Stepwise mutation of a minibinder against an FMN reductase-like protein

The target was the NADPH-dependent FMN reductase-like domain-containing protein from Eggerthellaceae.

Target sequence: MGTWVVINGSPRLNGKCARIIRMLKMSIEQSYPEVNLVEYEVGCMDVSGCNGCEFCKTNDGCIIEDDMTQFIDDLDTAERVFLVSPIYFAGAPSQLKAVLDRLQPFFWPYLERRKRGEPLPAKRPLSLFVVGDGGDPHGYEPLVASVRSSMALAGFAIEETVPLIGIDRLKREHLGKWGVA

Starting minibinder sequence: DDEADRNYEGAANLGEALAESGMPLEEIAARVRRFLERAGSPDDNDEIVEELMYSIEEKRRRLQ

Folding the sequences together gives this model.
Amino acid sequence: MGTWVVINGSPRLNGKCARIIRMLKMSIEQSYPEVNLVEYEVGCMDVSGCNGCEFCKTNDGCIIEDDMTQFIDDLDTAERVFLVSPIYFAGAPSQLKAVLDRLQPFFWPYLERRKRGEPLPAKRPLSLFVVGDGGDPHGYEPLVASVRSSMALAGFAIEETVPLIGIDRLKREHLGKWGVA
Amino acid sequence: DDEADRNYEGAANLGEALAESGMPLEEIAARVRRFLERAGSPDDNDEIVEELMYSIEEKRRRLQ
């Protein structure tokens, strides 16, 4: 076991996403006490959105120095990611989207491998928890697509999407296998 | 919206404020439990207190 990353994609400090994160962390530490859990909260991160400058195309990493530097380092070594996100207008909150957009430095090596016809490395698992009140007529596919597209470049594939929509009383069993110690 | 969600958020906010003041964990737990009981929270109060105290204790470990 190694490093697992847990991401609170909500800007809200102590809402449902924060509670889900706490439940996940307790369950994981009970079942996998040797795992090094690293938590990120997009509402607390100092992250500027991508400028589209393409500095990272010909240089190592992004020119912007902020909390993305450590976040990317942790993603590089992570064996598994958990992402808990609310639905904001069918998509990710702006704070989460900024983090996802800053994964651009992973795109250029991916592009070079594809041009050479080289197989991509096996992707590591990501569990996506989607939180909402229900009733968004457009659903949440844009959120899922944004996560899939960006995190694939970082080397992760969505292993499961757990919808937590319209849950009146949130309980551990709502988290599926991750709610059971 | 949901009264249970508001009660959870209130309990979490209270617990974090007390932790910031340096209050011992056992006393924080007692005060958070009292908050939930006064709010008329349902049967999951023990679970909520456990979750919040775990989070506070973890944050204190990170500061070492």
């Amino acid at each position: 076991m190694g490093t697992w990353v847990v991401i609170n994609g909500s800007p809200r400090l102590n809402g449902k996403c924060a509670r889900i994160i706490r439940m996940l962390k307790m369950s994981i530490e009970q079942s996998y006490p040797e795992v090094n859990l690293v938590e990120y909260e997009v509402g607390c991160m100092d992250v500027s959105g991508c400028n589209g400058c393409e500095f990272c195309k010909t240089n190592d990493g992004c020119i912007i120095e902020d909390d993305m530097t450590q976040f990317i380092d942790d993603l590089d070594t992570a064996e598994r990611v958990f992402l808990v996100s609310p639905i904001y207008f069918a998509g990710a909150p702006s704070q989460l989207k900024a983090v996802l957009d800053r994964l651009q430095p992973f795109f250029w090596p991916y592009l070079e491998r594809r041009k050479r016809g080289e197989p991509l490395p096996a992707k590591r698992p990501l569990s996506l928890f989607v939180v909402g009140d229900g009733g968004d007529p457009h659903g949440y596919e844009p959120l899922v697509a944004s996560v899939r597209s960006s995190m694939a470049l970082a080397g992760f594939a969505i292993e499961e999407t757990v919808p937590l929509i319209g849950i009146d009383r949130l309980k551990r069993e709502h988290l599926g296998k991750w709610g059971v110690a | 919206d949901d009264e249970a969600d508001r009660n959870y958020e209130g309990a979490a906010n209270l617990g974090e404020a007390l932790a910031e003041s340096g209050m011992p964990l056992e006393e924080i737990a007692a005060r958070v439990r009292r908050f939930l009981e006064r709010a008329g929270s349902p049967d999951d109060n023990d679970e909520i207190v456990e979750e919040l105290m775990y989070s506070i204790e973890e944050k204190r470990r990170r500061l070492q």

All structures and binding outcomes described here were computed, and none was checked by experiment.

The first mutant, Glu51Asp/Glu58Arg in helix 3 of the binder, came out about level with the starting design in the prediction. The starting design could not be placed reliably on the target, whereas in the mutant Asp51 lay against target Met23 and formed a salt bridge with target Arg172. Binder Arg58 paired with target Glu29 and hydrogen-bonded to the backbone of target Leu37, but also sat near the like charge of target Lys25. These contacts brought no net advantage, and the starting design remained the incumbent.

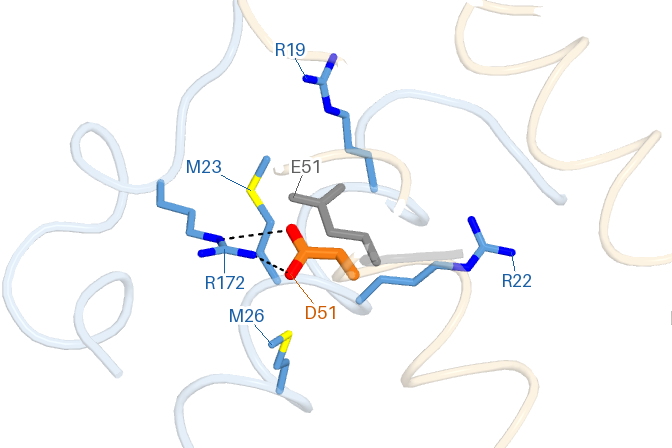
Glu51Asp near target Met23 and Arg172, with the old side chain in gray, the new one in orange and target residues in blue. The close-ups each come from a single predicted structure, whose polar contacts are dashed; the text goes by what most predictions agree on, which may be fewer bonds.

Asp5Gly/Glu9Asp, in helix 1, was a poorer predicted binder than the starting design. Neither had a well-defined binding mode, so contacts could not explain the difference, although glycine generally destabilizes a helix.

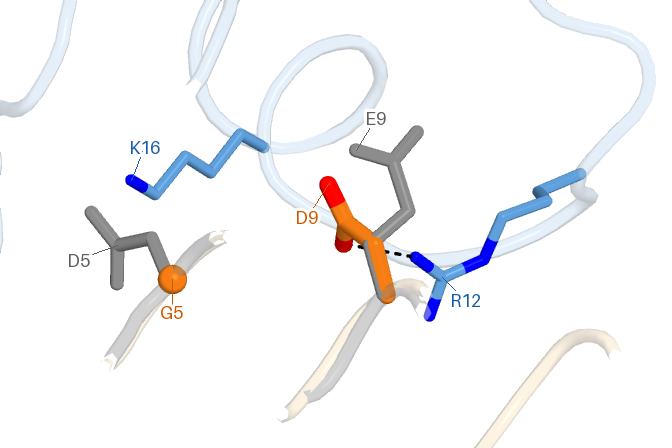
Glu9Asp and Asp5Gly, shown with target Arg12 and Lys16.

The helix 3 mutant Glu47Lys/Glu51Pro came out behind in the prediction. Its placement was also uncertain. Either the charge reversal or the proline, which interrupts helical hydrogen bonding, could have been responsible.

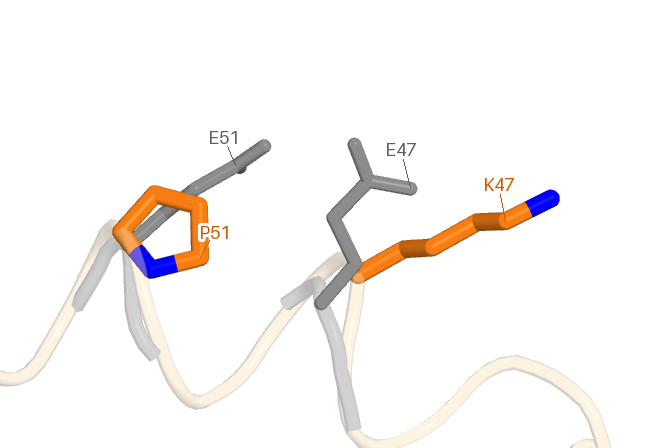
Glu51Pro and Glu47Lys, with no target residue near enough to be drawn.

Glu51Ile alone was predicted to strengthen binding and became the incumbent. The binder now adopted a defined position, with Ile51 resting against target Arg22, Met23 and Met26. Two methionines and the aliphatic stem of an arginine offer a largely nonpolar surface, which probably suited isoleucine better than either glutamate or aspartate.

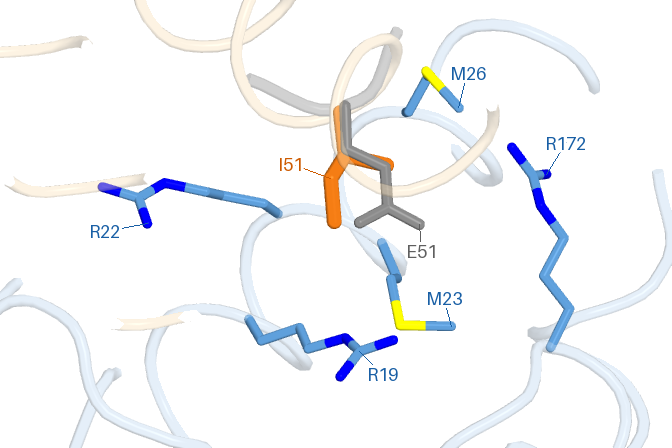
Glu51Ile among target Arg19, Arg22, Met23, Met26 and Arg172.

Asp5Tyr/Ala12His/Ile51Gln was expected to reduce affinity greatly. In the incumbent, Asp5 formed a salt bridge with target Lys16, Ala12 sat against target Asn14, and Ile51 covered the methionine patch. The mutant removed the charge from the first, enlarged the second and made the third polar, and no dependable complex remained. The share of each mutation could not be separated.

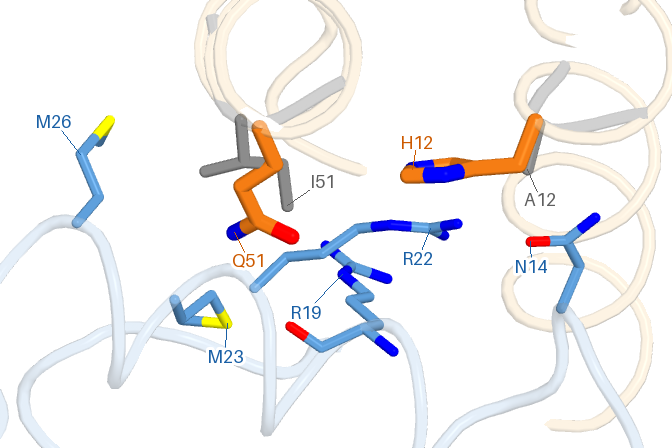
Ile51Gln and Ala12His, shown with target Asn14, Arg22, Met23 and Met26.

Asp5His/Asp43Asn/Glu47His fell far behind the incumbent in the prediction. The original acids, in helix 1, the loop before helix 3 and helix 3 itself, had paired with target Lys16, Arg19 and Arg172, respectively. Without them the binder had no settled position, suggesting that it relied on negative charge to complement this basic surface.

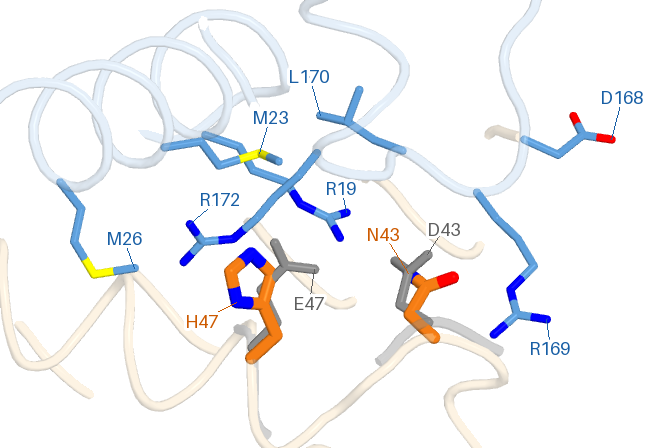
Asp43Asn and Glu47His, shown with target Arg19, Arg169 and Arg172.

Glu47Gln/Glu50Val was predicted to weaken binding. Both of these helix 3 glutamates had formed salt bridges with target Arg172. Binder Gln47 instead hydrogen-bonded to target Arg19 and lay against target Met23, while Val50 preserved the contact with target Met26. Binder Glu58 was also no longer close to the like charge of target Glu39. Apparently none of this compensated for losing the ion pairs.

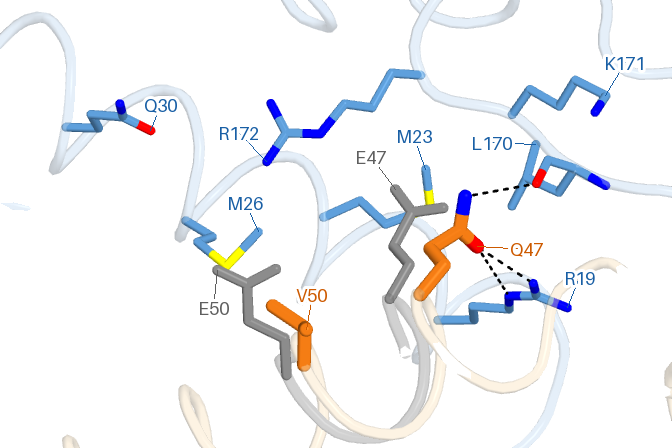
Glu47Gln and Glu50Val near target Arg19, Met23, Met26 and Arg172.

Asp5Asn/Glu16Gln/Glu47Asp gave a poorer predicted binder. In helix 1 of the incumbent, Glu16 hydrogen-bonded to target Asn14 and paired with target Arg22. The mutant neutralized this residue and the partner of target Lys16, and shortened the partner of target Arg172. Each substitution was chemically conservative, yet together they left the binding mode unresolved.

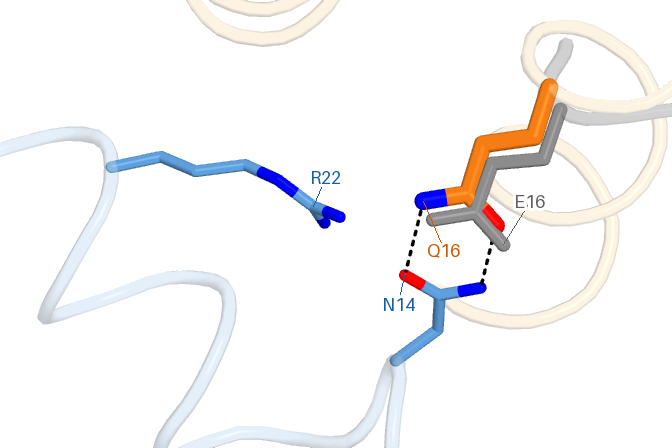
Glu16Gln, shown with target Asn14 and Arg22.

Asp2Ser/Ile48Val came out ahead in the prediction, and both mutations were carried forward. Near the binder's N-terminus, Asp2 had made no lasting contact, whereas Ser2 lay against target Asp168 and hydrogen-bonded to its backbone. A small neutral residue could presumably approach this acid more easily. In helix 3, Val48 only grazed target Arg19, against which Ile48 had packed. Elsewhere, binder Asp1 gained a salt bridge with target Arg12, and binder Leu52 lost its packing against target Arg22.

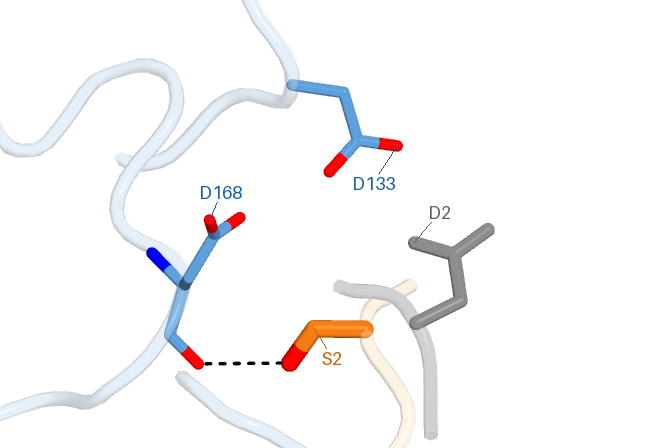
Asp2Ser near target Asp133 and Asp168.

The helix 1 mutant Glu16Asp/Ala19Leu was expected to enhance affinity and replaced the incumbent. The shorter Asp16 kept the hydrogen bond to target Asn14 but gave up the salt bridge with target Arg22, and binder position 19 made no consistent contact before or after. The contacts therefore did not explain the gain, which may have arisen within the binder's own fold.

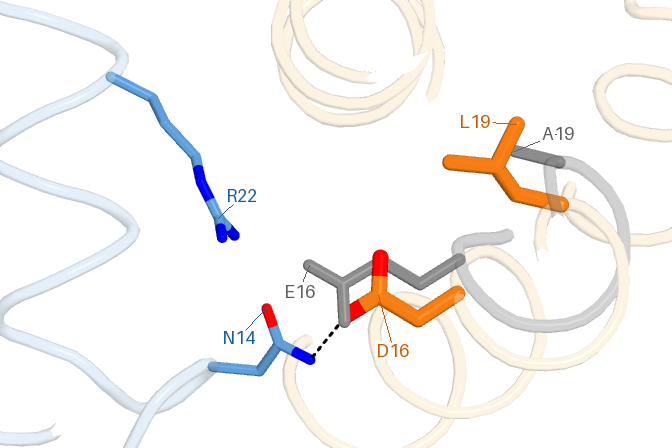
Glu16Asp and Ala19Leu, shown with target Asn14 and Arg22.

Asp1Lys/Ile51Leu/Leu52Trp was a much poorer predicted binder. It reversed the charge that had paired with target Arg12, reshaped the side chain on the methionine patch, and put a bulky ring where Leu52 had only brushed target Arg22. The mutant could not be positioned with confidence, and whether leucine alone would have been tolerated at binder position 51 remained open.

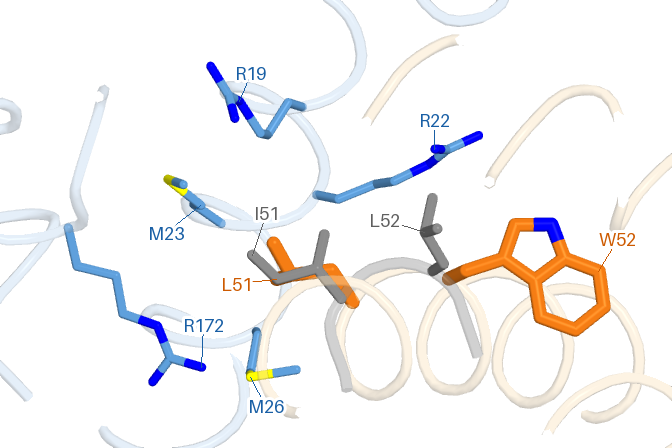
Ile51Leu and Leu52Trp near target Arg22, Met23 and Met26.

The reversion Val48Ile was predicted to weaken binding. Both side chains made only marginal contact with target Arg19, but with isoleucine, binder Ser2 lost its hold on target Asp168 and binder Asp5 no longer packed against target Lys16. Valine thus contributed in its own right, perhaps because its smaller size let the binder's N-terminal region settle against the target.

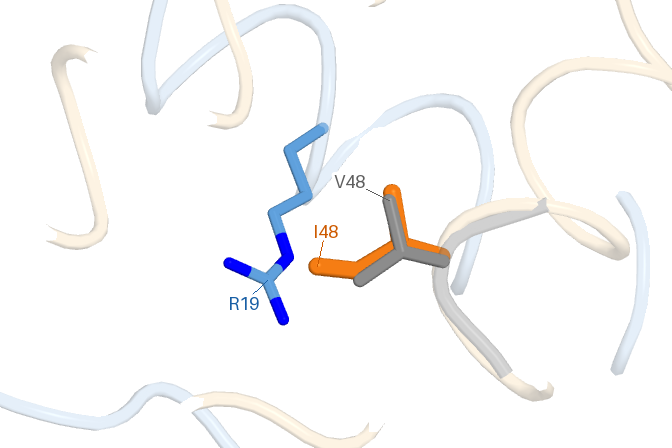
Val48Ile beside target Arg19.

Asp43Asn, this time on its own, came out behind in the prediction. The salt bridge from this binder loop to target Arg19 became a hydrogen bond, and packing was lost between binder Ser2 and target Asp168 and between binder Asp5 and target Lys16. Because asparagine closely matches aspartate in size, the charge was probably what mattered.

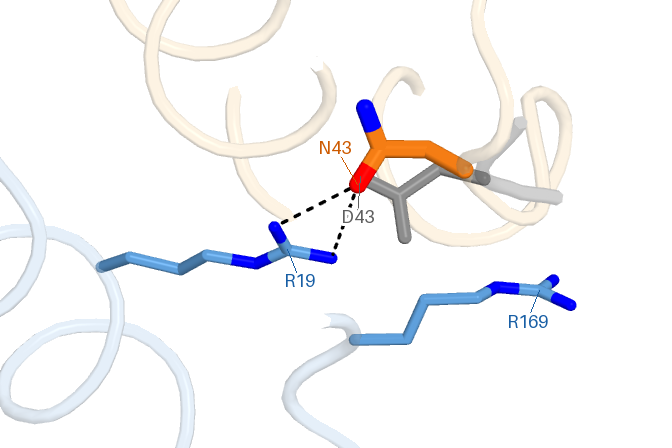
Asp43Asn near target Arg19 and Arg169.

Asp16Lys/Tyr54Ile was expected to reduce affinity sharply. In helix 3 of the incumbent, Tyr54 lay across target Lys25, Met26 and Glu29 and hydrogen-bonded to the last of these. Isoleucine offers neither the broad ring nor the hydroxyl, while the new lysine replaced a hydrogen-bond partner of target Asn14 with a positive charge near target Arg22. Either change could have accounted for the loss of a defined complex.

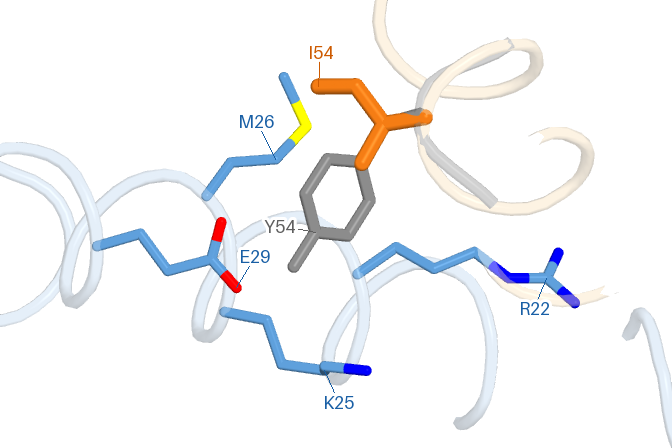
Tyr54Ile, shown with target Arg22, Lys25, Met26 and Glu29.

Asp1Met, at the binder's N-terminus, was a better predicted binder and became the incumbent. Asp1 had formed a salt bridge with target Arg12 and a backbone hydrogen bond to target Asp133, but its carboxylate also lay near that of Asp133. Met1 scarcely contacted either residue. Relief of the repulsion may have outweighed the lost polar interactions.

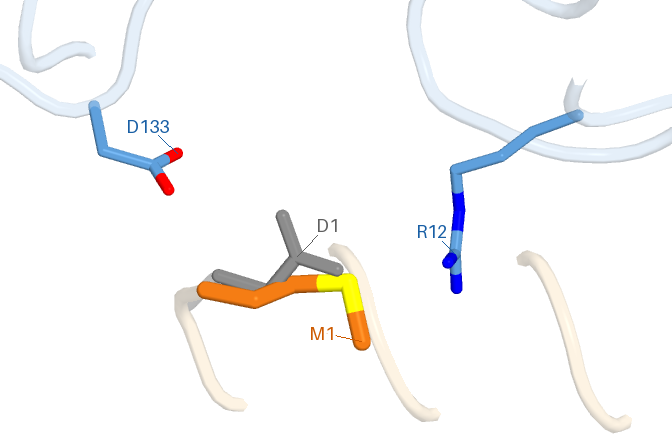
Asp1Met near target Arg12 and Asp133.

Ser21Ala/Leu52Ile/Ile56Val was predicted to strengthen binding and was retained. Binder positions 21, in helix 1, and 56, in helix 3, had no persistent contact with the target in either design, and Ile52 lost the glancing contact of Leu52 with target Arg22. The contacts offered no explanation, although a change in helix stability or internal packing was plausible.

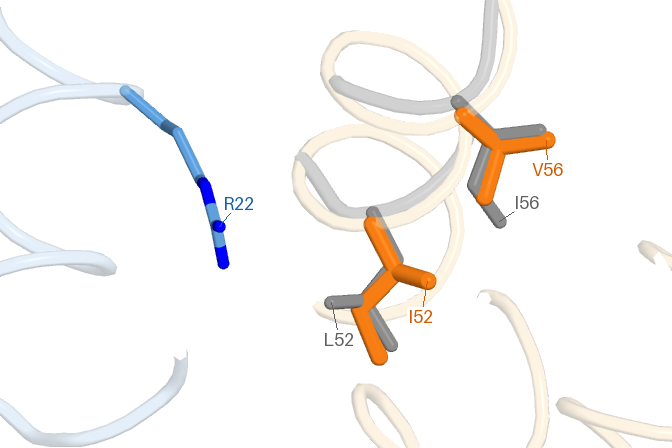
Leu52Ile and Ile56Val, shown with target Arg22.

Pro42Gln/Asp43Met/Ser55Gln came out far behind in the prediction. In the binder loop, Gln42 made a backbone hydrogen bond to target Arg169, which proline had hardly reached, but Met43 forfeited the salt bridges with target Arg19 and Arg169. In helix 3, Gln55 still lay against target Arg22 but lacked the hydrogen bond made by serine. Binder Ser2 also lost target Asp168, and binder Asp5 its packing on target Lys16. The resemblance to Asp43Asn suggested that the missing loop charge was part of the cause.

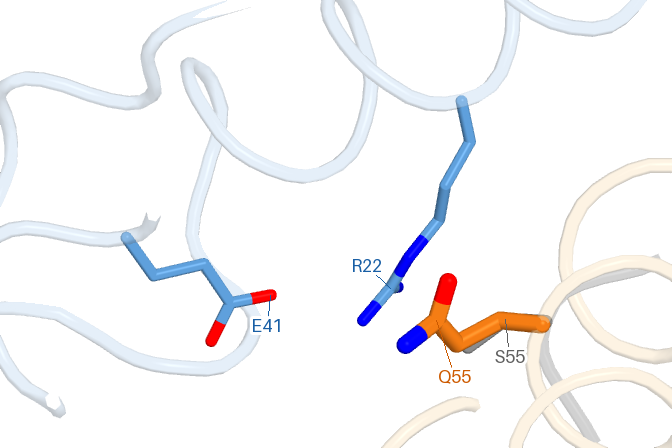
Ser55Gln near target Arg22 and Glu41.

Asp5Ile was predicted to weaken binding substantially. Isoleucine still packed against target Lys16 but could not form the salt bridge, and new packing between binder Glu9 and target Arg12 did not compensate. Like Asp1 earlier, binder Asp5 lay near target Asp133, yet here the ion pair appeared to be worth considerably more than relief from that repulsion.

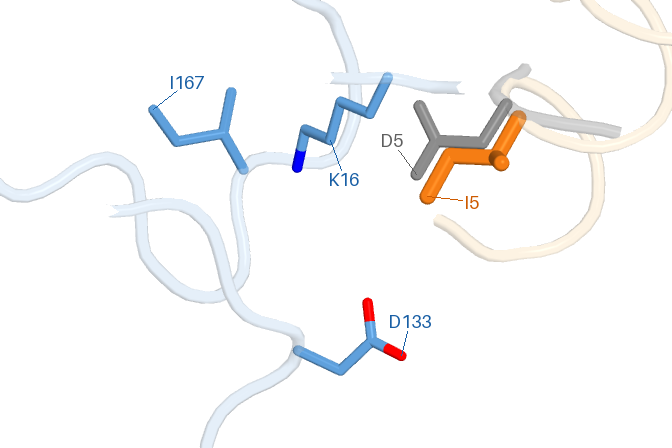
Asp5Ile near target Lys16, Asp133 and Ile167.

The best design overall therefore carried Asp1Met/Asp2Ser/Glu16Asp/Ala19Leu/Ser21Ala/Ile48Val/Glu51Ile/Leu52Ile/Ile56Val. It was a far better predicted binder than the starting design, and its interface was modelled with confidence.

Final minibinder sequence: MSEADRNYEGAANLGDALLEAGMPLEEIAARVRRFLERAGSPDDNDEVVEIIMYSVEEKRRRLQ

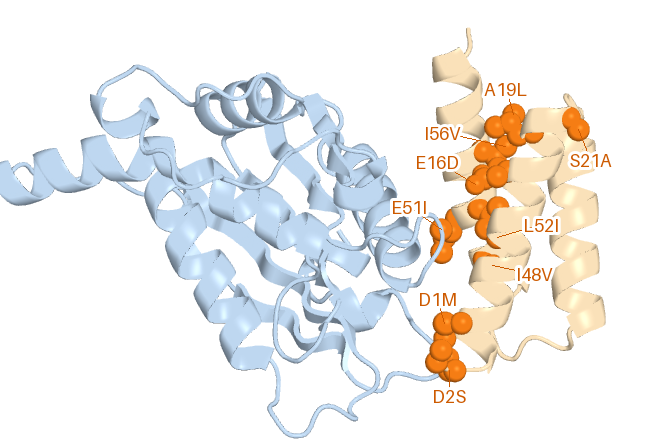
The final complex, with the target in pale blue, the binder in pale orange and the side chains that differ from the start as orange spheres.

Taken together, the predictions favored a nonpolar center flanked by well-placed acids. At the center, isoleucine at binder position 51 covered target Arg22, Met23 and Met26, with Tyr54 extending that surface to target Lys25 and Glu29. The best-supported acids were binder Asp5, paired with target Lys16, and binder Asp43, paired with target Arg19 and Arg169, since replacing either alone lowered predicted affinity. Binder Glu47, opposite target Arg172, also appeared worth keeping, although it and Tyr54 were changed only alongside other residues. Polar contacts completed the interface, from binder Ser2 to target Asp168, binder Glu9 to target Arg12, binder Asn13 and Asp16 to target Asn14, binder Tyr8 and Ser55 to target Arg22, and binder Glu58 to target Lys25.

The predictions also favored valine over isoleucine at binder position 48, and uncharged side chains at positions 1 and 2, near target Asp133 and Asp168. They disfavored placing an acid on the methionine patch and neutralizing the acids that faced target Lys16, Arg19 and Arg172, even when the replacement preserved packing or a hydrogen bond.